The binder covers a surface of the antitoxin StbD made up of one face of a helix and the loops and strand beside it. Tyrosines, alanines and a glutamine line this face, with acidic residues toward either end. The binder is a nanobody, and each chain is numbered sequentially as shown. All structures and binding outcomes here come from computation, not measurement.

Target sequence: MANSFTARRQASLDQAERTGRANYHVAVSSRRTSSGTVPTLKVTRLSDERVIYPFQGHADMPFFENAQAAEDYAQAYGLQLVDGDIAVPE

Starting nanobody: QVQLQESGGGLVQPGGSLRLSCAASGFTSSIYIMNWVRQAPGEGREWVSSILLKSGKTYYADSVKGRFTIARDNVKNTLYLLMDSLKSDDTAVYYCARPGISPYSGRGYFGSWGQGTQVTVSS

A model of the two together, with the target as the first chain:
Amino acid sequence: MANSFTARRQASLDQAERTGRANYHVAVSSRRTSSGTVPTLKVTRLSDERVIYPFQGHADMPFFENAQAAEDYAQAYGLQLVDGDIAVPE
Amino acid sequence: QVQLQESGGGLVQPGGSLRLSCAASGFTSSIYIMNWVRQAPGEGREWVSSILLKSGKTYYADSVKGRFTIARDNVKNTLYLLMDSLKSDDTAVYYCARPGISPYSGRGYFGSWGQGTQVTVSS
Repeated sequence: MANSFTARRQASLDQAERTGRANYHVAVSSRRTSSGTVPTLKVTRLSDERVIYPFQGHADMPFFENAQAAEDYAQAYGLQLVDGDIAVPE
Repeated sequence: QVQLQESGGGLVQPGGSLRLSCAASGFTSSIYIMNWVRQAPGEGREWVSSILLKSGKTYYADSVKGRFTIARDNVKNTLYLLMDSLKSDDTAVYYCARPGISPYSGRGYFGSWGQGTQVTVSS
């Protein structure tokens, strides 16, 4: 998709900032339980299909009042996991 | 590496107030969730509160809702837990923590956390 030089340069800079994150899929949802609403999260690195989360020994998720709160938490955690994996790709 | 150090704990009477602080060094822009957790003698760690640093949204365990406030001073990069209407059940070591980012990066459940600060509520 061709753009003006300025728009293409900005899109390239935006893509460079997102290049590491574009290698990941963050699936966020929640599940209602008797103890509250628990976030669900799966983070996959697409380049090698490695599951970054869940990982062995991960913490239990907190319980929240509703799906929106749980999904907000899971989304923030997913981004933290992605950026953490980008910084230490081993 | 993120290093976390809690402070502000102490002995307080029921109904009293305390402000806990969490100073982070090695702070990175990739930290999006910070938690307060606590551990009473002989018990497991209990989640107390979370803050989502990008949105500013806050969440609390039912046991502390309405009494505790999590906050961040963006200028000082310091996380706070403001505790009001303290009860004996609040006696615990309080930790600030971020969720773990891999099986290799920390202590499993909450990843990086400090040494904790003791809060004792007694008459």

In the starting model, the nanobody's CDR1 lies along the target helix from Y73 to D83, CDR2 sits around target D72, and CDR3 reaches from the helix to target F55 and A59. This design is the first lead, and each variant is built on the current lead and compared with it.

The Y32Q/Y109V variant ranks far lower than the start. In CDR1, Y32 lies against target A76, L79 and Q80 and hydrogen-bonds to R21 and D83, while Y109 of CDR3 touches target A59. The variant cannot be placed reliably. Lost aromatic surface is a plausible cause, but neither replacement can be singled out.

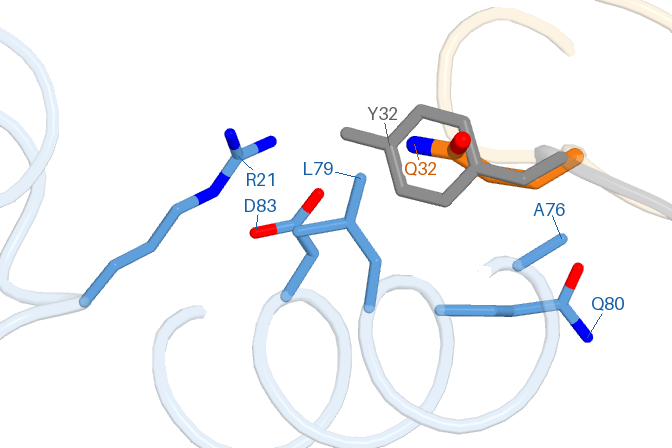
Y32Q beside target R21, A76, L79, Q80 and D83, with the old side chain gray, the new one orange and target residues blue. These views use one predicted model apiece and draw its polar contacts as dashes; the text goes by what most predictions agree on, which may be fewer bonds.

P99V, in CDR3, is predicted to weaken binding. The proline rests against target Y77, and its backbone hydrogen-bonds to target Q80. Valine yields no dependable pose; the proline ring may help hold the loop in shape.

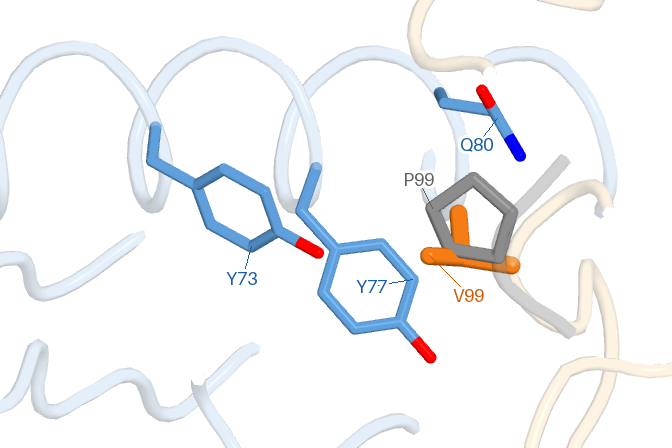
P99V with target Y73, Y77 and Q80.

Y32R/L52I ranks lower. It exchanges the CDR1 tyrosine for a cation and moves the branch point of a CDR2 leucine that nestles among target D72, Y73 and A76. The resulting geometry is uncertain, and either change could be responsible.

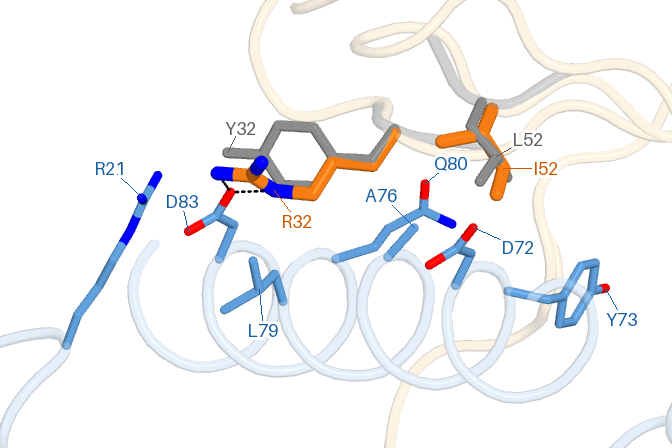
Y32R/L52I among target R21, D72, Y73, A76, Q80 and D83.

With L52Y/G108F, predicted binding weakens greatly. Large rings replace the leucine on the helix and a CDR3 glycine that skims target G57, H58 and A59. Crowding at either site is conceivable, though there is no trustworthy pose to confirm it.

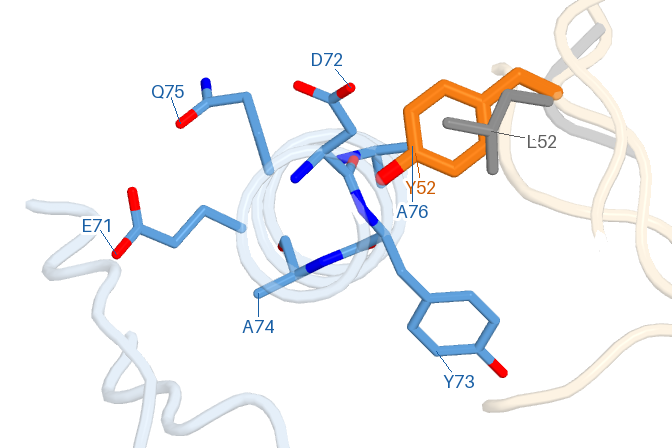
L52Y, laid onto the earlier design's pose, against target residues E71 to A76.

R98N, at the base of CDR3, ranks far higher and becomes the current lead. Arginine and asparagine alike only graze target Q80 in these models, so direct contacts do not explain the gain. Binder Y104 newly meets target R50, hinting that the smaller, neutral residue lets the loop settle differently.

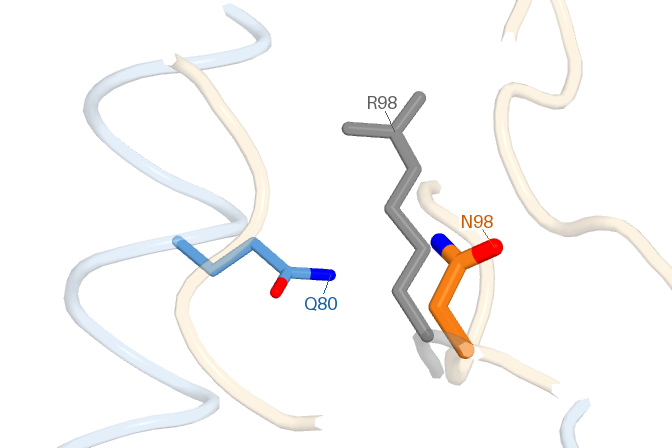
R98N next to target Q80.

Adding I101F/P103G in CDR3 is predicted to strengthen binding, and both replacements are carried forward. Where isoleucine touches target G84, phenylalanine also covers Q80. Glycine gives up the proline's contact with target F55 and only brushes E90, while binder Y104 leaves target R50. The broader ring or the freer backbone could outweigh these losses.

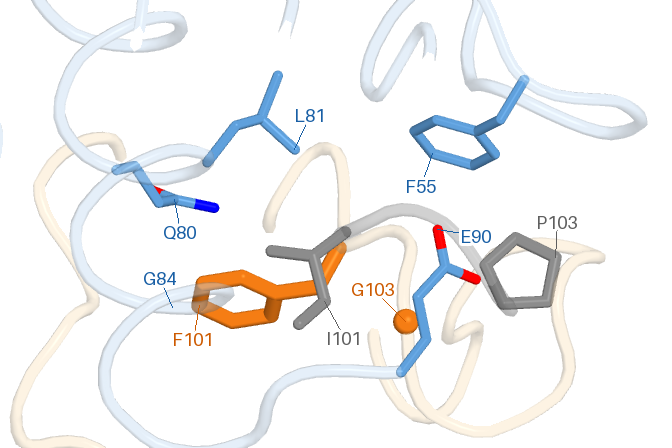
I101F/P103G with target F55, Q80, L81, G84 and E90.

Y32R alone leaves the ranking essentially unchanged, and the lead keeps its tyrosine. Arginine preserves the contact with target L79 and Q80 and the backbone hydrogen bond to Q80. It also forms a salt bridge with target D83, perhaps offset by repulsion from target R21. This tolerance points to L52I as the liability in Y32R/L52I, although the lead has since changed.

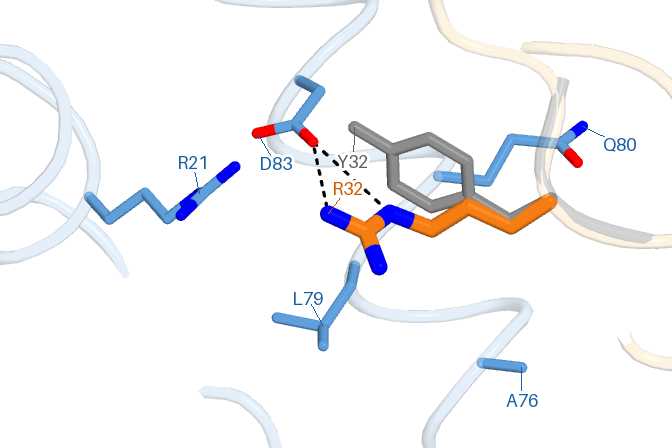
Y32R among target R21, A76, L79, Q80 and D83.

G100L ranks far lower. The backbone of this CDR3 glycine hydrogen-bonds to target Y77 and Q80, whereas leucine instead presses against Q80 and L81. The nanobody shifts, parting its S30 from target D83 and its L52 from target A76. The original pose appears to leave too little room for the side chain.

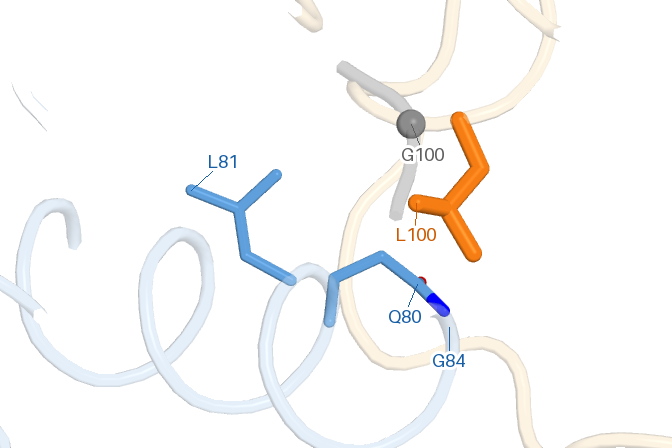
G100L near target Q80, L81 and G84, with the old binder laid onto the new pose.

A large loss of binding is predicted for Y32P. The tyrosine contacts target L79, Q80 and D83, but no reliable placement emerges for proline. Unlike arginine, it lacks reach and a hydrogen-bond donor, and its ring may distort the CDR1 backbone.

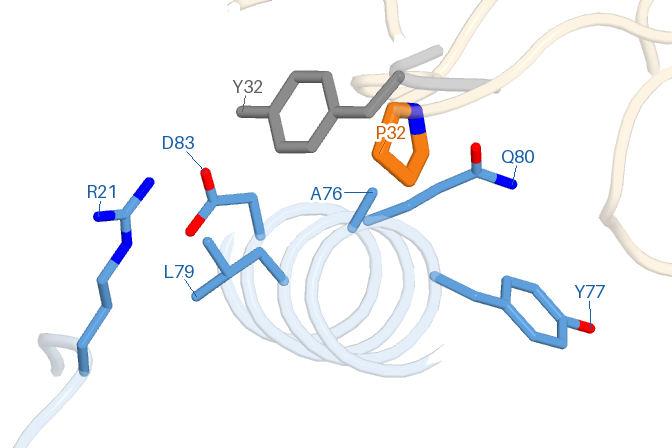
Y32P, laid onto the earlier design's pose, near target R21, L79, Q80 and D83.

G100D falls far below the current lead. Aspartate makes only glancing contact with target F55, Y77 and Q80, the glycine's backbone hydrogen bonds disappear, and binder S102 separates from target I52. Since a charged and a hydrophobic residue both fare badly, glycine's small size or backbone freedom probably matters.

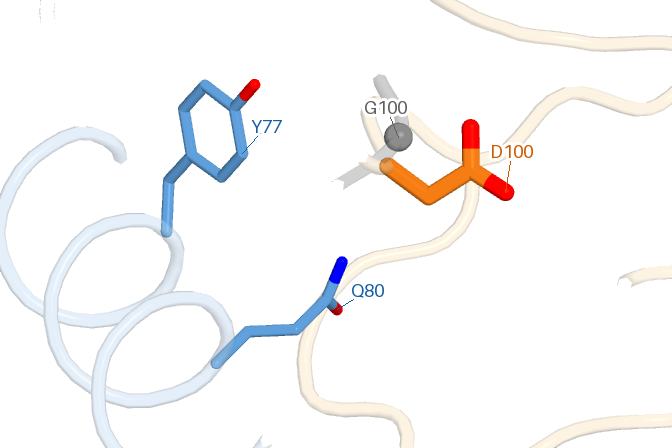
G100D beside target Y77 and Q80.

The G100P/F101Y variant is expected to bind more weakly. Proline touches target F55 and A59 and retains the backbone hydrogen bond to Y77, but not that to Q80. Binder I33 also loses its bond to target Q80, while binder P99 switches from Y77 to Q80. Tyrosine makes the same contacts as phenylalanine, so the rearranged backbone bonding is the likelier cause.

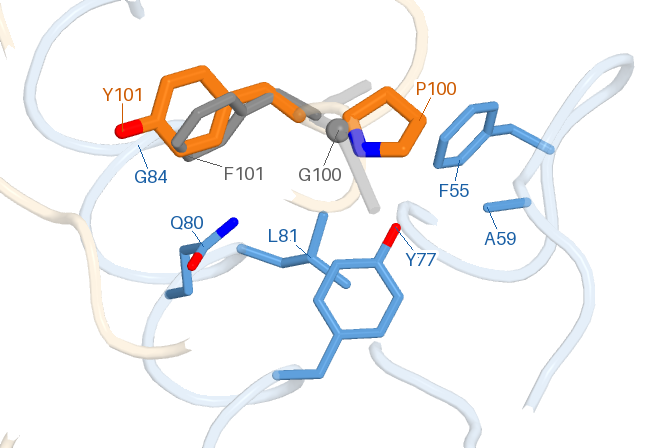
G100P/F101Y with target F55, A59, Y77, Q80 and G84.

I33V, in CDR1, ranks about level with the lead and is not adopted. Like isoleucine, valine fits against target Y73, A76 and Y77 and hydrogen-bonds to Q80 through its backbone. Both are β-branched and hydrophobic, and the extra carbon seems dispensable.

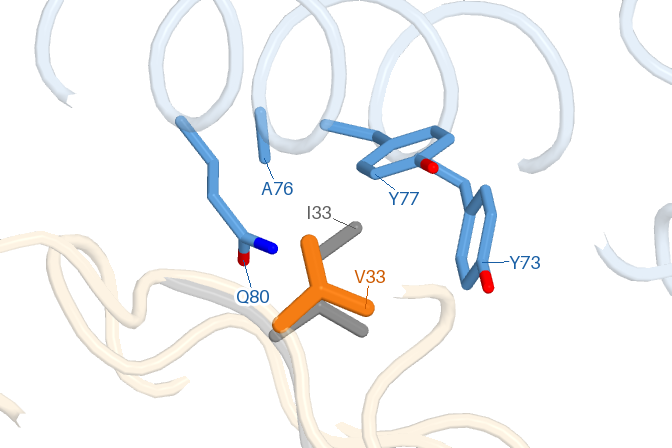
I33V against target Y73, A76, Y77 and Q80.

I33L/S50K is predicted to weaken binding sharply. Both original residues touch target Y73, the serine from CDR2, and the variant has no well-defined pose. Leucine's different branching could spoil the fit, or a long, charged lysine could be hard to accommodate in the serine's place.

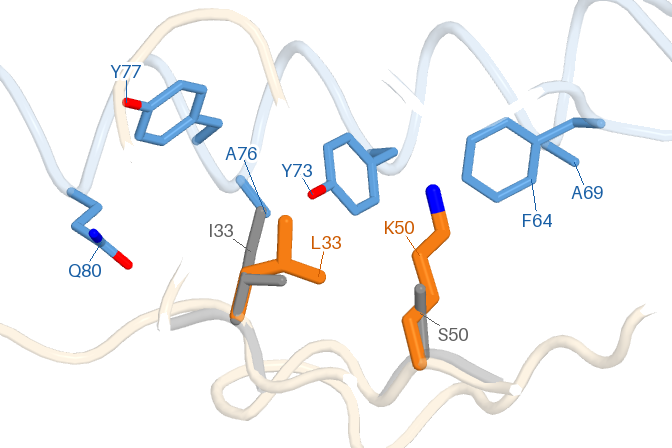
I33L/S50K, laid onto the earlier design's pose, near target F64, Y73, A76 and Y77.

G103R ranks higher and joins the lead. Whereas glycine scarcely reaches target E90, arginine forms a salt bridge with it, lies against F55 and hydrogen-bonds to the backbone of V51. Binder Y32 and F110 also gain contact with target A76 and D60, respectively. Together these gains apparently outweigh the nearby positive charge of target R50 and the loss of binder S30's contact with target D83 and binder G100's bond to target Y77.

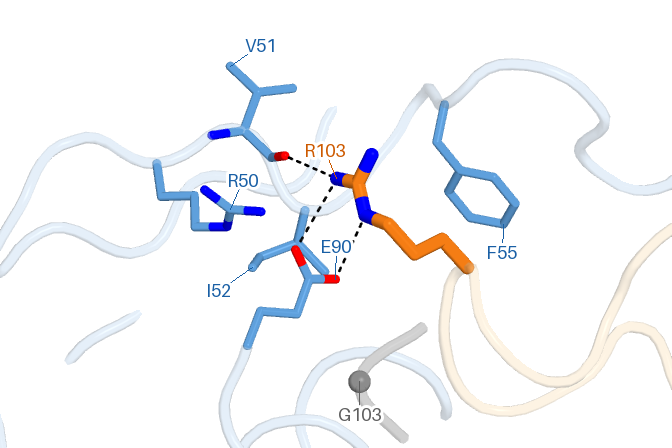
G103R among target R50, V51, I52, F55 and E90, with the old binder laid onto the new pose.

For I31D, in CDR1, predicted binding is much weaker. Isoleucine has only marginal contact with target Q80, and aspartate gains a salt bridge to target R21. However, neighbouring binder Y32 loses its hold on target A76 and L79 and its backbone bond to Q80. The ion pair seems to come at the cost of the loop's seating on the helix.

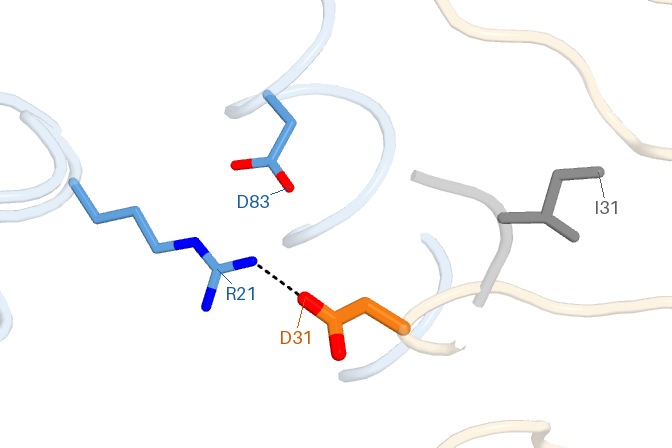
I31D near target R21 and D83, with the old binder laid onto the new pose.

F101Y makes no appreciable difference to the ranking, so phenylalanine stays. Either ring lies against target Q80. Tyrosine also touches target G84, whose backbone gains a hydrogen bond with binder S29, without evident benefit. This supports proline as the cause of the drop with G100P/F101Y.

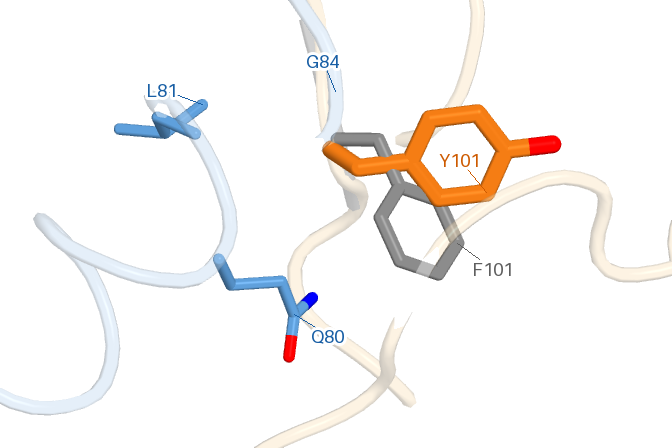
F101Y beside target Q80, L81 and G84.

Y32I/I33M ranks far lower. The original pair spans the target helix from Y73 to D83, with backbone hydrogen bonds to Q80, and the variant's placement is unresolved. Isoleucine lacks tyrosine's polar tip and methionine lacks isoleucine's compact branching, so either could unseat CDR1.

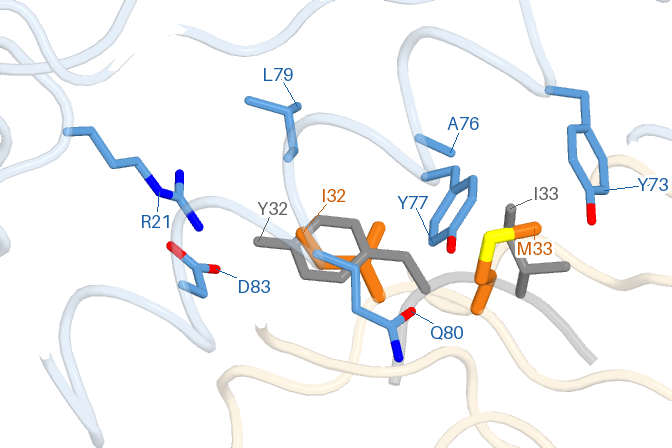
Y32I/I33M with target Y73, A76, Y77, L79, Q80 and D83.

The best design overall carries R98N/I101F/P103R, ranks far higher than the start and has a confidently modelled interface.

Final nanobody: QVQLQESGGGLVQPGGSLRLSCAASGFTSSIYIMNWVRQAPGEGREWVSSILLKSGKTYYADSVKGRFTIARDNVKNTLYLLMDSLKSDDTAVYYCANPGFSRYSGRGYFGSWGQGTQVTVSS

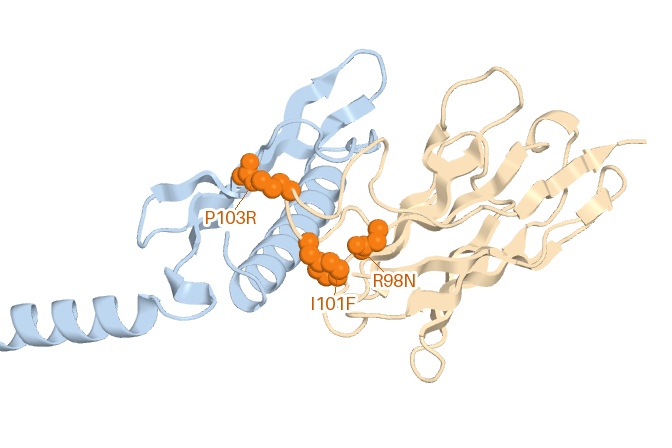
The final complex, with the target pale blue, the binder pale orange and side chains that differ from the start as orange spheres.

The predictions favor a binder that fits closely along the StbD helix and surrounds target Q80 with hydrogen bonds, supplied in the final model by binder N98 and the backbones of Y32, I33 and G100. Binder position 32 suits a long residue whose polar tip reaches target D83, either tyrosine or arginine. Position 33 suits isoleucine or valine against target Y73, A76 and Y77, and leucine is best retained at 52. In CDR3, the favored combination is asparagine at 98, proline at 99, glycine at 100, either phenylalanine or tyrosine at 101, and arginine at 103 to engage target F55 and E90. Binder W47, K57, Y59 and K65 extend the modelled interface but are untested.

The predictions disfavor replacing binder G100, placing proline at 32 or valine at 99, and introducing aspartate at 31, where a new salt bridge accompanies lost helix contacts. Larger residues at 50, 52 and 108 are also suspect, though that evidence comes only from paired replacements.